Substitutions in a minibinder against RcsA

The target is the transcriptional regulatory protein RcsA from Enterobacterales.

Target sequence: MSSLIVDKCYYTQLALHSLLQLNGQNQKDILSLKDINELQATCNSLTPEIIFVNEDCFTSDAQSGHALRKVIDAHPGTLFFIFISKENLNYQNYVPIRKNIIILSKSIRTTTIYQLIAHNLLLSRSAEVEQLLDLTPVSLSRTESSILKMWMSGLNTQNISQHLNIKQKTVASHKGNIKRKVKTQNKQAIYHVVKLTDILTSGMFVGRTQPLRPTSEPDEFSVPFG

Starting binder sequence: DFEEEFDKQMGEFRDALKNFSDALNDDSDDGKKMLKELKKQAKEIIKILKKYDDEHKEYYKEEKRGFKFLMALFEEFIKQ

Backbone model:
């Protein structure tokens, strides 16, 4: 049983080492790694139970993002915790984007991260207060993805309603669903989580939405031909 | 400095954690005693973290976030 930590922050490394040891892992089985290249090399000969990765280890260049995706795809039984490090998002929650991938904040409640580790590893259920953890993987519908893109571009509910030819109440409902899925009211945090999801998976969004269409294309049904 | 004080105290915490883990694995009567000692060491770590907390408020936001994460973890552990 082993766990890997890919984070440059000394204090985070210490916290995660302590957390894992308190959950019964031996110190010798907990490794801190400097970057994604070292993670990839280590995972060639080792199948860890948990991998923690801080986003700054893979968001600065495409090569690191591709390498991390390969590790994730090769280890479907490994639980990946992806820490957000982008500033000024005020995000304090978590989002399961796959059964084995959770995006979370280092400002998350400590009881929540204790429970996420224990629940996903099935290590113990003793003495902990039962909490309702929403572990259903999150995906955005095609309509929700379109709304989020327009919303981030500065369009208000009325503009989005007109663009999509749907009622304003329907746009508001979709925004509410997006906020609930990501567990925040902050559109910048929502957009960032979606961007990380795209990097971590083989698609734009969890659930594989269609690529964004140019605005000049008609919305009619197309049939490919030879 | 912070790193010297923290590393020394963290060593004592890790020793106490090993003793607690060993007591649990051996189903020893000493488990409660070892937990009490472990919490004592966690309280000493919290004292060091609080002593240096103001210095980290002006530093890199990533280190500040990690520092707060570390402190919150130990504070929650003591409550258990």
């Amino acid at each position: 049983m082993s766990s890997l930590i890919v984070d440059k922050c000394y204090y985070t490394q210490l916290a995660l080492h302590s957390l894992l040891q308190l959950n019964g892992q031996n110190q010798k089985d907990i490794l801190s790694l400097k970057d994604i290249n070292e993670l990839q090399a280590t995972c060639n000969s080792l199948t860890p139970e948990i991998i923690f990765v801080n986003e700054d280890c893979f968001t600065s260049d495409a090569q690191s993002g591709h390498a991390l995706r390969k590790v994730i795809d090769a280890h479907p039984g490994t639980l990946f915790f992806i820490f957000i490090s982008k500033e000024n998002l005020n995000y304090q929650n978590y989002v399961p984007i796959r059964k084995n991938i959770i995006i979370l904040s280092k400002s998350i409640r400590t009881t929540t991260i204790y429970q996420l580790i224990a629940h996903n590893l099935l290590l113990s259920r003793s003495a902990e207060v039962e909490q309702l953890l929403d572990l259903t993987p999150v995906s955005l519908s095609r309509t929700e993805s379109s709304i989020l893109k327009m919303w981030m571009s500065g369009l208000n509910t009325q503009n989005i309603s007109q663009h999509l030819n749907i009622k304003q109440k329907t746009v508001a409902s979709h925004k509410g669903n997006i906020k609930r899925k990501v567990k925040t009211q902050n559109k910048q945090a929502i957009y960032h989580v979606v961007k990380l999801t795209d990097i971590l998976t083989s698609g734009m969004f969890v659930g594989r939405t269609q690529p964004l269409r140019p605005t000049s294309e008609p919305d009619e049904f197309s049939v490919p031909f030879g | 400095d912070f790193e010297e004080e923290f590393d020394k105290q963290m060593g004592e915490f890790r020793d106490a954690l090993k003793n607690f883990s060993d007591a649990l694995n051996d189903d020893s009567d000493d488990g409660k005693k070892m937990l009490k000692e472990l919490k004592k060491q966690a309280k000493e770590i919290i004292k060091i973290l609080k002593k240096y907390d103001d210095e980290h408020k002006e530093y890199y936001k990533e280190e500040k976030r990690g520092f707060k994460f570390l402190m919150a973890l130990f504070e929650e552990f003591i409550k258990q």

All structures and changes in binding described here are computed predictions, and none is confirmed by measurement.

Q: After Leu70Glu, is the binder predicted to attach to the target better than before?

A: No, it is predicted to attach far less well. Leu70, on the binder's third helix, rests against the target's Tyr11, Leu14 and Ala15, and the mutant cannot be placed on the target with confidence. Burying a carboxylate against this largely nonpolar patch probably costs too much lost hydration. The starting design remains the reference, meaning the best design so far, on which each new mutant is built.

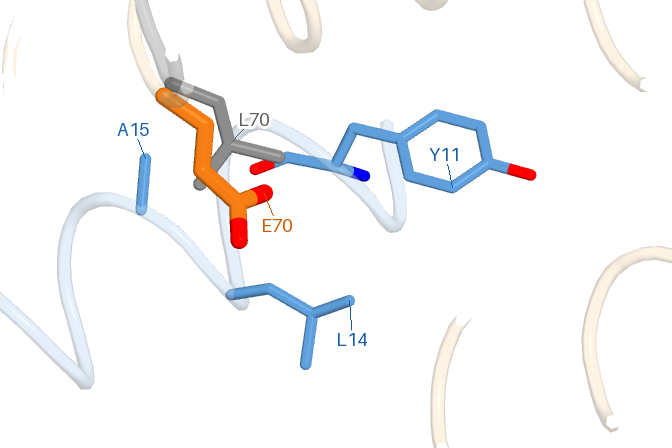
Leu70Glu beside the target's Tyr11, Leu14 and Ala15, with the old side chain in gray, the new one in orange and target residues in blue. Only one of the repeated predictions is pictured each time, with dashes for its possible hydrogen bonds; some don't hold up in repeat predictions, and the text doesn't count them.

Q: Is predicted binding preserved, improved or reduced following Asp7Met + Phe69Asp?

A: Greatly reduced. In the reference, Asp7 on the first helix hydrogen-bonds to the target's Tyr10, while Phe69 on the third sits among its Thr12, Ala15, Leu16, Phe83, Lys106 and Ile113. The mutant has no reliable docked arrangement. A small charged group in that mostly hydrophobic pocket is a plausible cause, but the two substitutions are not tested separately. Neither is kept.

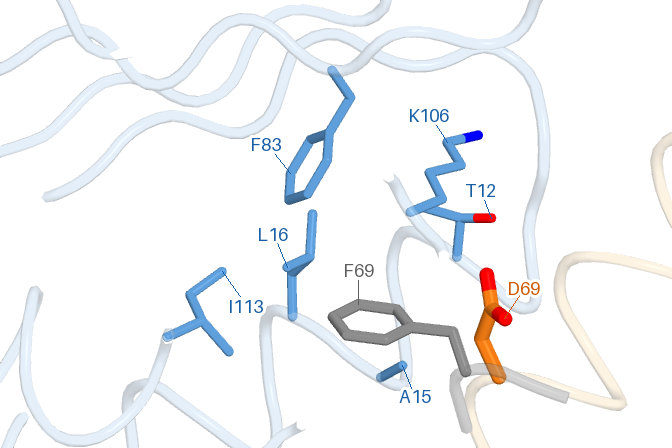
Phe69Asp with the target's Thr12, Ala15, Leu16, Phe83, Lys106 and Ile113.

Q: Does the Leu73Val mutant outperform the reference in modelled binding?

A: Yes, it outperforms. Leu73, on the third helix, lies against the target's Ala15, Leu19 and Thr110. Valine retains only Leu19 from that set, and its backbone hydrogen-bonds to the target's Tyr114. On the binder's first helix, Glu3 now meets the target's Tyr10, Phe13 meets Leu22 and Arg14 hydrogen-bonds to Gln21, although the binder's Leu70 leaves Tyr11. The shorter side chain may let the helices settle differently on the target. This mutant becomes the reference.

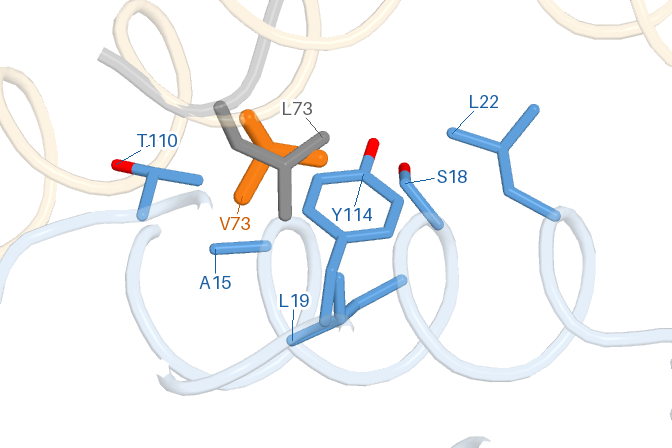
Leu73Val with the target's Ala15, Ser18, Leu19, Leu22, Thr110 and Tyr114.

Q: Would the Leu17Asp mutant be preferred over the reference for engaging the target?

A: No, the reference is predicted to bind better. Leu17, on the first helix, packs against the target's Gln21, which aspartate only grazes. A short, charged side chain probably cannot replace the nonpolar surface of leucine, so Leu17 stays.

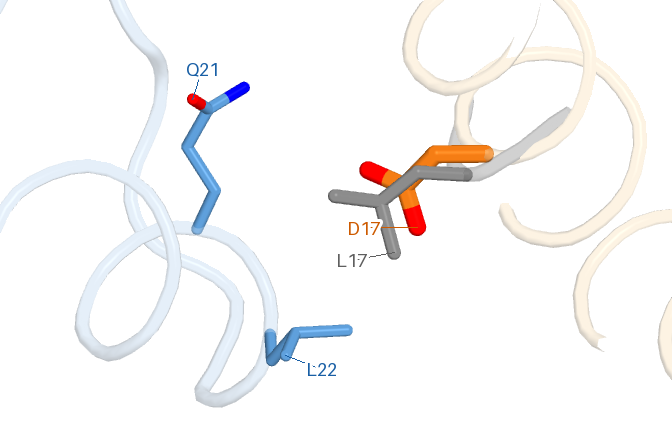
Leu17Asp with the target's Gln21 and Leu22.

Q: Is the binder's predicted affinity improved by Glu63Met + Phe69Val?

A: It appears not; predicted binding worsens sharply. Both positions are on the third helix, where Glu63 touches the target's Tyr11 and Phe69 fills the pocket lined by Thr12, Ala15, Leu16, Leu19 and Phe83. The mutant yields no dependable model of the complex. Valine is hydrophobic but may be too short to fill the pocket, though the change at 63 could also contribute. Both are discarded.

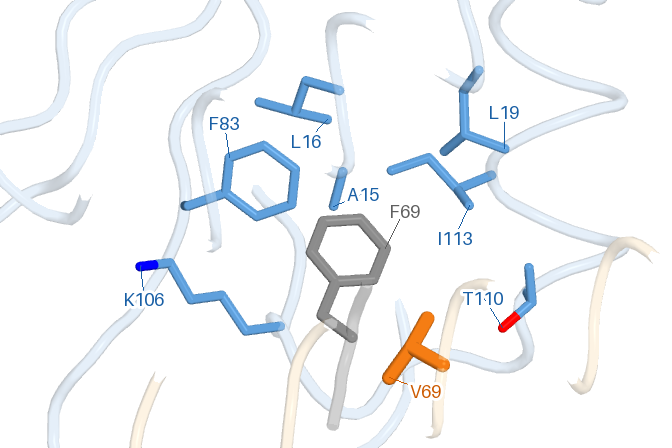
Phe69Val with the target's Ala15, Leu16, Leu19, Phe83, Lys106, Thr110 and Ile113.

Q: How is predicted binding affected by Phe2Glu + Lys61Arg?

A: Negatively. Phe2, at the start of the first helix, leans on the target's Tyr11, whereas glutamate finds no lasting partner. On the third helix, Lys61 forms a salt bridge with the target's Glu87; arginine still touches that residue but loses the bridge despite keeping the charge. The first helix also trades its new contacts at Glu3, Phe13 and Arg14 for others at Phe6 and Met10. Either substitution could account for the decline, and the reference is unchanged.

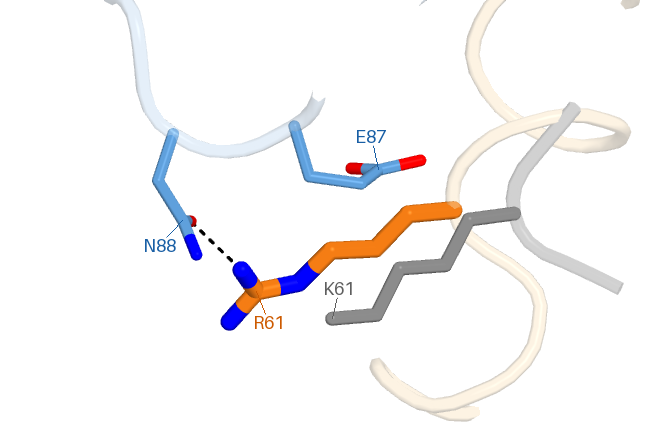
Lys61Arg with the target's Glu87 and Asn88.

Q: With Phe74Tyr, is the binder expected to attach to the target better than before?

A: No, it is expected to attach less well. Phe74, on the third helix, touches the target's Ser18, and tyrosine adds a hydrogen bond to it. Neighbors on that helix gain some packing, but the binder's Glu3, Phe13 and Arg14 lose their contacts with the target's Tyr10, Leu22 and Gln21. The new bond may not repay the cost of taking a hydroxyl out of water and disturbing the first helix. Phe74 is retained.

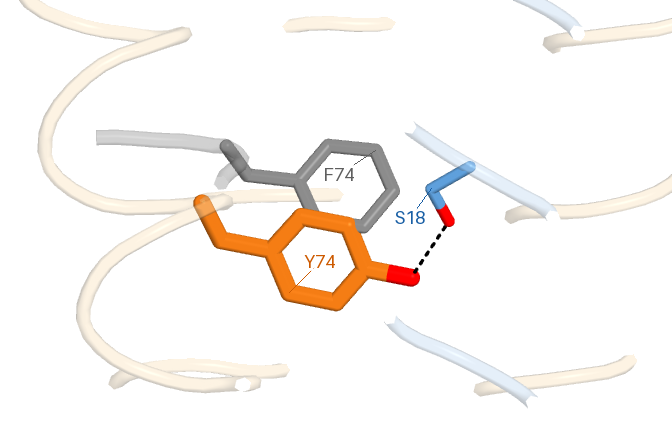
Phe74Tyr with the target's Ser18.

Q: Following Asp7Glu + Phe67Tyr, is computed binding preserved, improved or reduced?

A: Reduced. Asp7 only brushes the target's Tyr10 in this reference, and glutamate makes no persistent contact. Position 67, on the third helix, packs against the target's Tyr11 with either ring. Although the third helix picks up contacts, the binder's Phe2, Glu3 and Phe6 come away from the target's Tyr11, Tyr10 and Leu14. Loosening that end of the first helix may explain the result, but it cannot be assigned to one substitution. Neither goes forward.

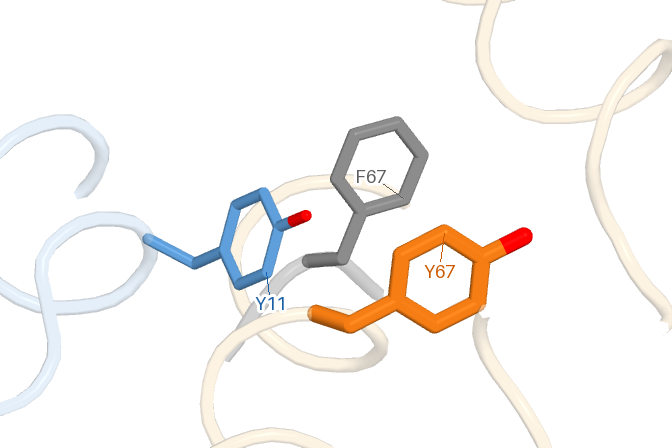
Phe67Tyr with the target's Tyr11.

Q: Is the Phe20Trp mutant predicted to outperform the reference at binding?

A: Yes, it outperforms. Neither ring at this first-helix position keeps steady contact with the target. Elsewhere, the binder's Val73 gains packing against the target's Tyr114, while its Glu3 leaves Tyr10 and its Arg14 loses hydrogen bonds to Gln21 and Gln27. These contacts do not explain the improvement; the larger ring may act through the binder's own packing. Trp20 joins Val73 in the reference.

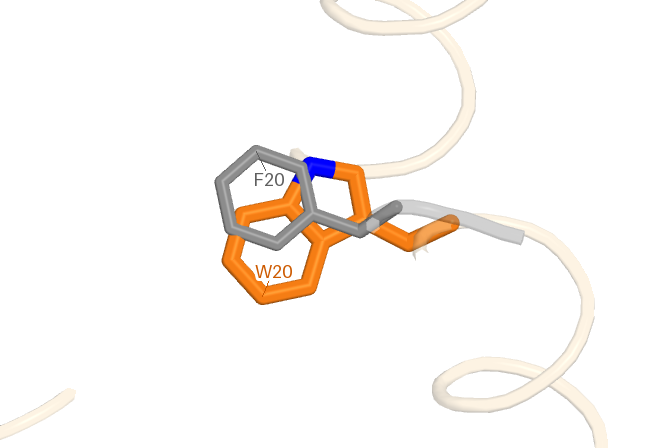
Phe20Trp, with no target residue near enough to be drawn.

Q: Would the predictions prefer the Leu17Ile mutant over the reference for engaging the target?

A: No; neither is predicted to bind better. Isoleucine keeps the contact with the target's Gln21 and also reaches Leu22. Meanwhile, the binder's Phe13 leaves Leu22, and its loop residue His56 lets go of the target's Tyr11. Taken with the aspartate result, this suggests that nonpolar bulk matters more at 17 than the exact branching. The reference keeps leucine.

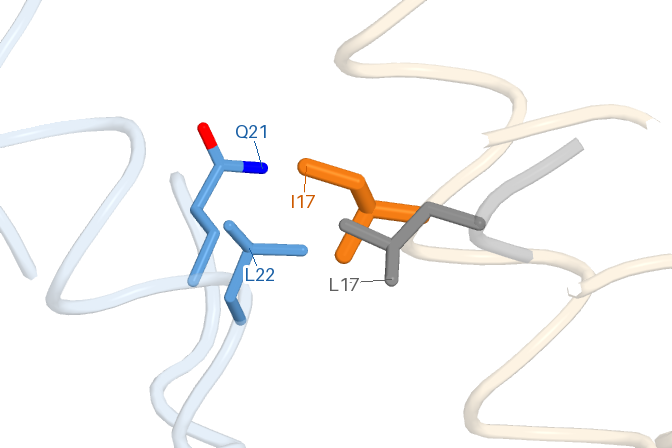
Leu17Ile with the target's Gln21 and Leu22.

Q: Is this binder improved by Phe77Ile?

A: It appears not; modelled binding worsens. Both side chains touch the target's Leu22 from the third helix. The binder's Trp20 replaces Phe13 against Leu22, and its Val73 moves toward the target's Ala15 and Thr110, giving up both packing and the backbone hydrogen bond with Tyr114. The broad ring may seat this end of the helix better, though the mixed changes leave the cause uncertain. Phe77 stays.

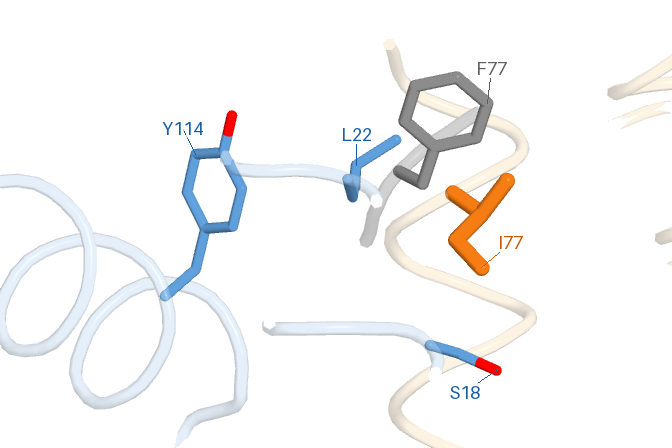
Phe77Ile with the target's Ser18, Leu22 and Tyr114.

Q: How is computed binding affected by Arg14Phe + Ala72Lys?

A: Positively. On the first helix, Arg14 rests against the target's Gln27, whereas phenylalanine lies across the target's helical residues Leu14, His17, Ser18 and Gln21. On the third, Ala72 scarcely reaches the target's Thr110; lysine packs against it and hydrogen-bonds to the backbone of the loop residues Ser107 and Ile108. The binder's Val73 loses Tyr114, but its Phe6, Leu17 and Phe69 gain contacts. A flat ring plausibly suits the helix surface, and a long amine-tipped chain suits exposed backbone carbonyls. Their shares of the gain are unknown, and both enter the reference.

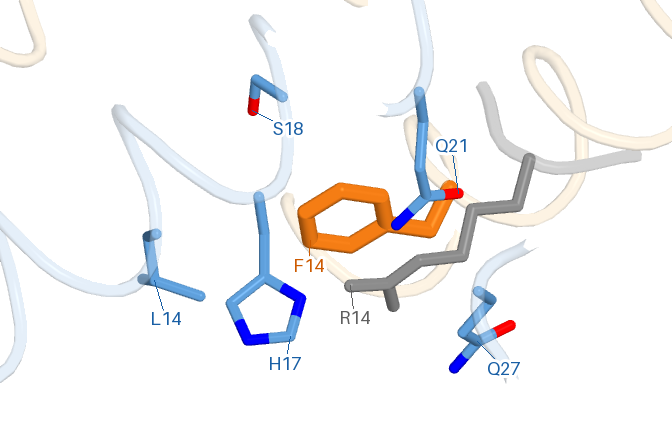
Arg14Phe with the target's Leu14, His17, Ser18, Gln21 and Gln27.

Q: After Ser21Asn, does the modelled binder attach to the target better than before?

A: Yes, it is predicted to attach better. Ser21, on the first helix, has no regular partner on the target. Asparagine hydrogen-bonds to the backbone of the target's Gln21 and to Arg125, probably because its amide reaches farther and can both donate and accept. The binder's His56 loses the target's Tyr11, but its Glu62 also no longer sits near the like-charged target residue Asp56. Asn21 is carried forward.

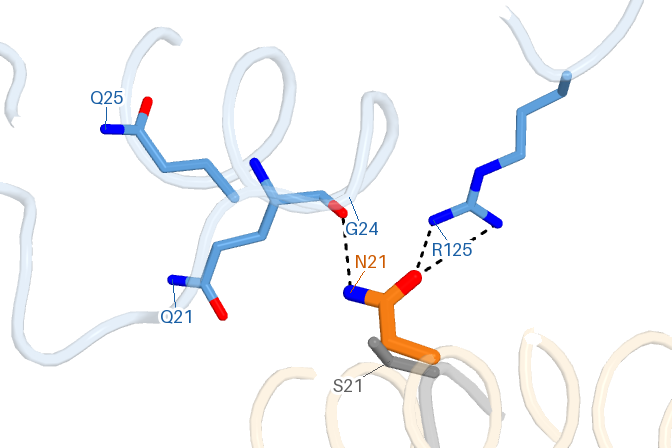
Ser21Asn with the target's Gln21, Gly24, Gln25 and Arg125.

Q: Is expected binding preserved, improved or reduced following Phe2Tyr + Phe69Met?

A: Preserved. Phe2 now has only a glancing contact with the target's Tyr11, and tyrosine hydrogen-bonds to it. Methionine at 69 keeps the target's Ala15, Leu16, Phe83 and Lys106 but misses Thr12, Thr110 and Ile113, and the binder's Lys72 loses its bonds to the target's loop. Unlike aspartate or valine, methionine is both long and nonpolar, which may let it occupy the pocket adequately, although a gain at position 2 could be masking a loss. The reference stands.

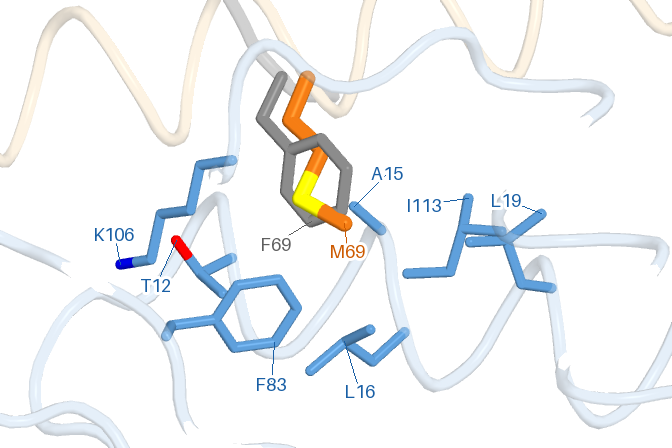
Phe69Met with the target's Thr12, Ala15, Leu16, Leu19, Phe83, Lys106 and Ile113.

Q: Does the Trp20Asp mutant outperform the reference in predicted binding?

A: No, it underperforms. Trp20 just skims the target's Leu22 and Arg125, and aspartate holds on to neither. The binder's Leu24 gains contact with Leu22, but its Asn21 loses the hydrogen bond to the target's Gln21 backbone. With tryptophan favored over both phenylalanine and aspartate, bulk here may support the local structure of the binder. Trp20 remains.

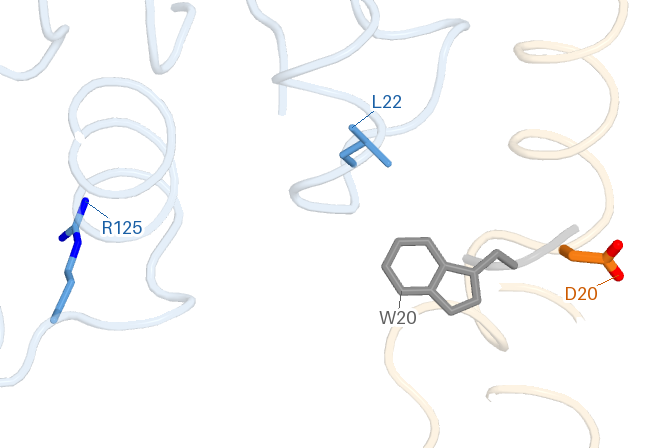
Trp20Asp with the target's Leu22 and Arg125.

Q: Would the Leu70Ile mutant be preferred over the reference for engaging the target?

A: No; their predicted binding is about equal. Isoleucine covers the target's Tyr11, Leu14 and Ala15 just as leucine does, and the binder's Phe6 gains a contact with the target's Tyr10. Set beside the glutamate result, this suggests that the patch needs a hydrophobic partner but tolerates a change in shape. Leu70 is kept.

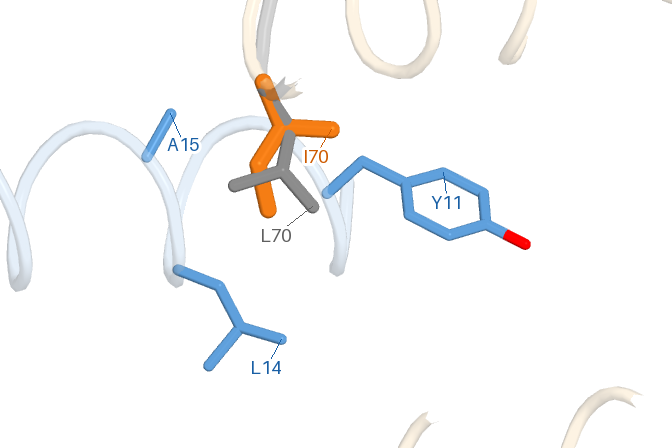
Leu70Ile with the target's Tyr11, Leu14 and Ala15.

The best design overall carries Arg14Phe + Phe20Trp + Ser21Asn + Ala72Lys + Leu73Val. It is predicted to bind far better than the starting design, and its interface is modelled with confidence.

Final binder sequence: DFEEEFDKQMGEFFDALKNWNDALNDDSDDGKKMLKELKKQAKEIIKILKKYDDEHKEYYKEEKRGFKFLMKVFEEFIKQ

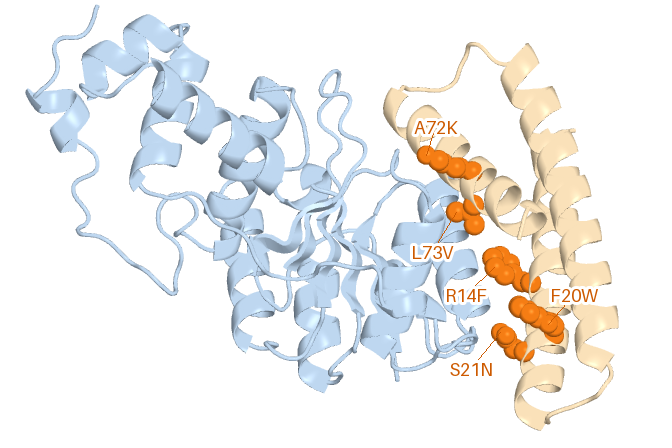
The whole final complex, with the target in pale blue, the binder in pale orange and the side chains that differ from the start as orange spheres.

For this target, the predictions favor nonpolar coverage of the helical surface from its Tyr11 to its Leu22, supplied by the binder's first and third helices. On the third, they favor a large hydrophobic residue at 69 for the pocket around the target's Leu16 and Phe83, leucine or isoleucine at 70, valine over leucine at 73, and phenylalanine at 74 and 77. On the first, they favor leucine or isoleucine at 17 and tryptophan at 20, even though the latter hardly meets the target. The binder's Phe6, Met10 and Phe67 add packing around the target's Tyr11 and Leu14, but none is tested alone.

Around this core, the predictions favor polar groups long enough to reach the target's backbone, as asparagine does from binder position 21. Lysine at 72 does likewise, and is favored as a pair with phenylalanine at 14. The binder's Asp7, Arg65 and Glu76 supply further modelled hydrogen bonds. The predictions argue against acidic residues at 17, 20 and 70, against an added hydroxyl at 74 and against isoleucine at 77. On the evidence of paired substitutions only, they also disfavor a small or charged side chain at 69.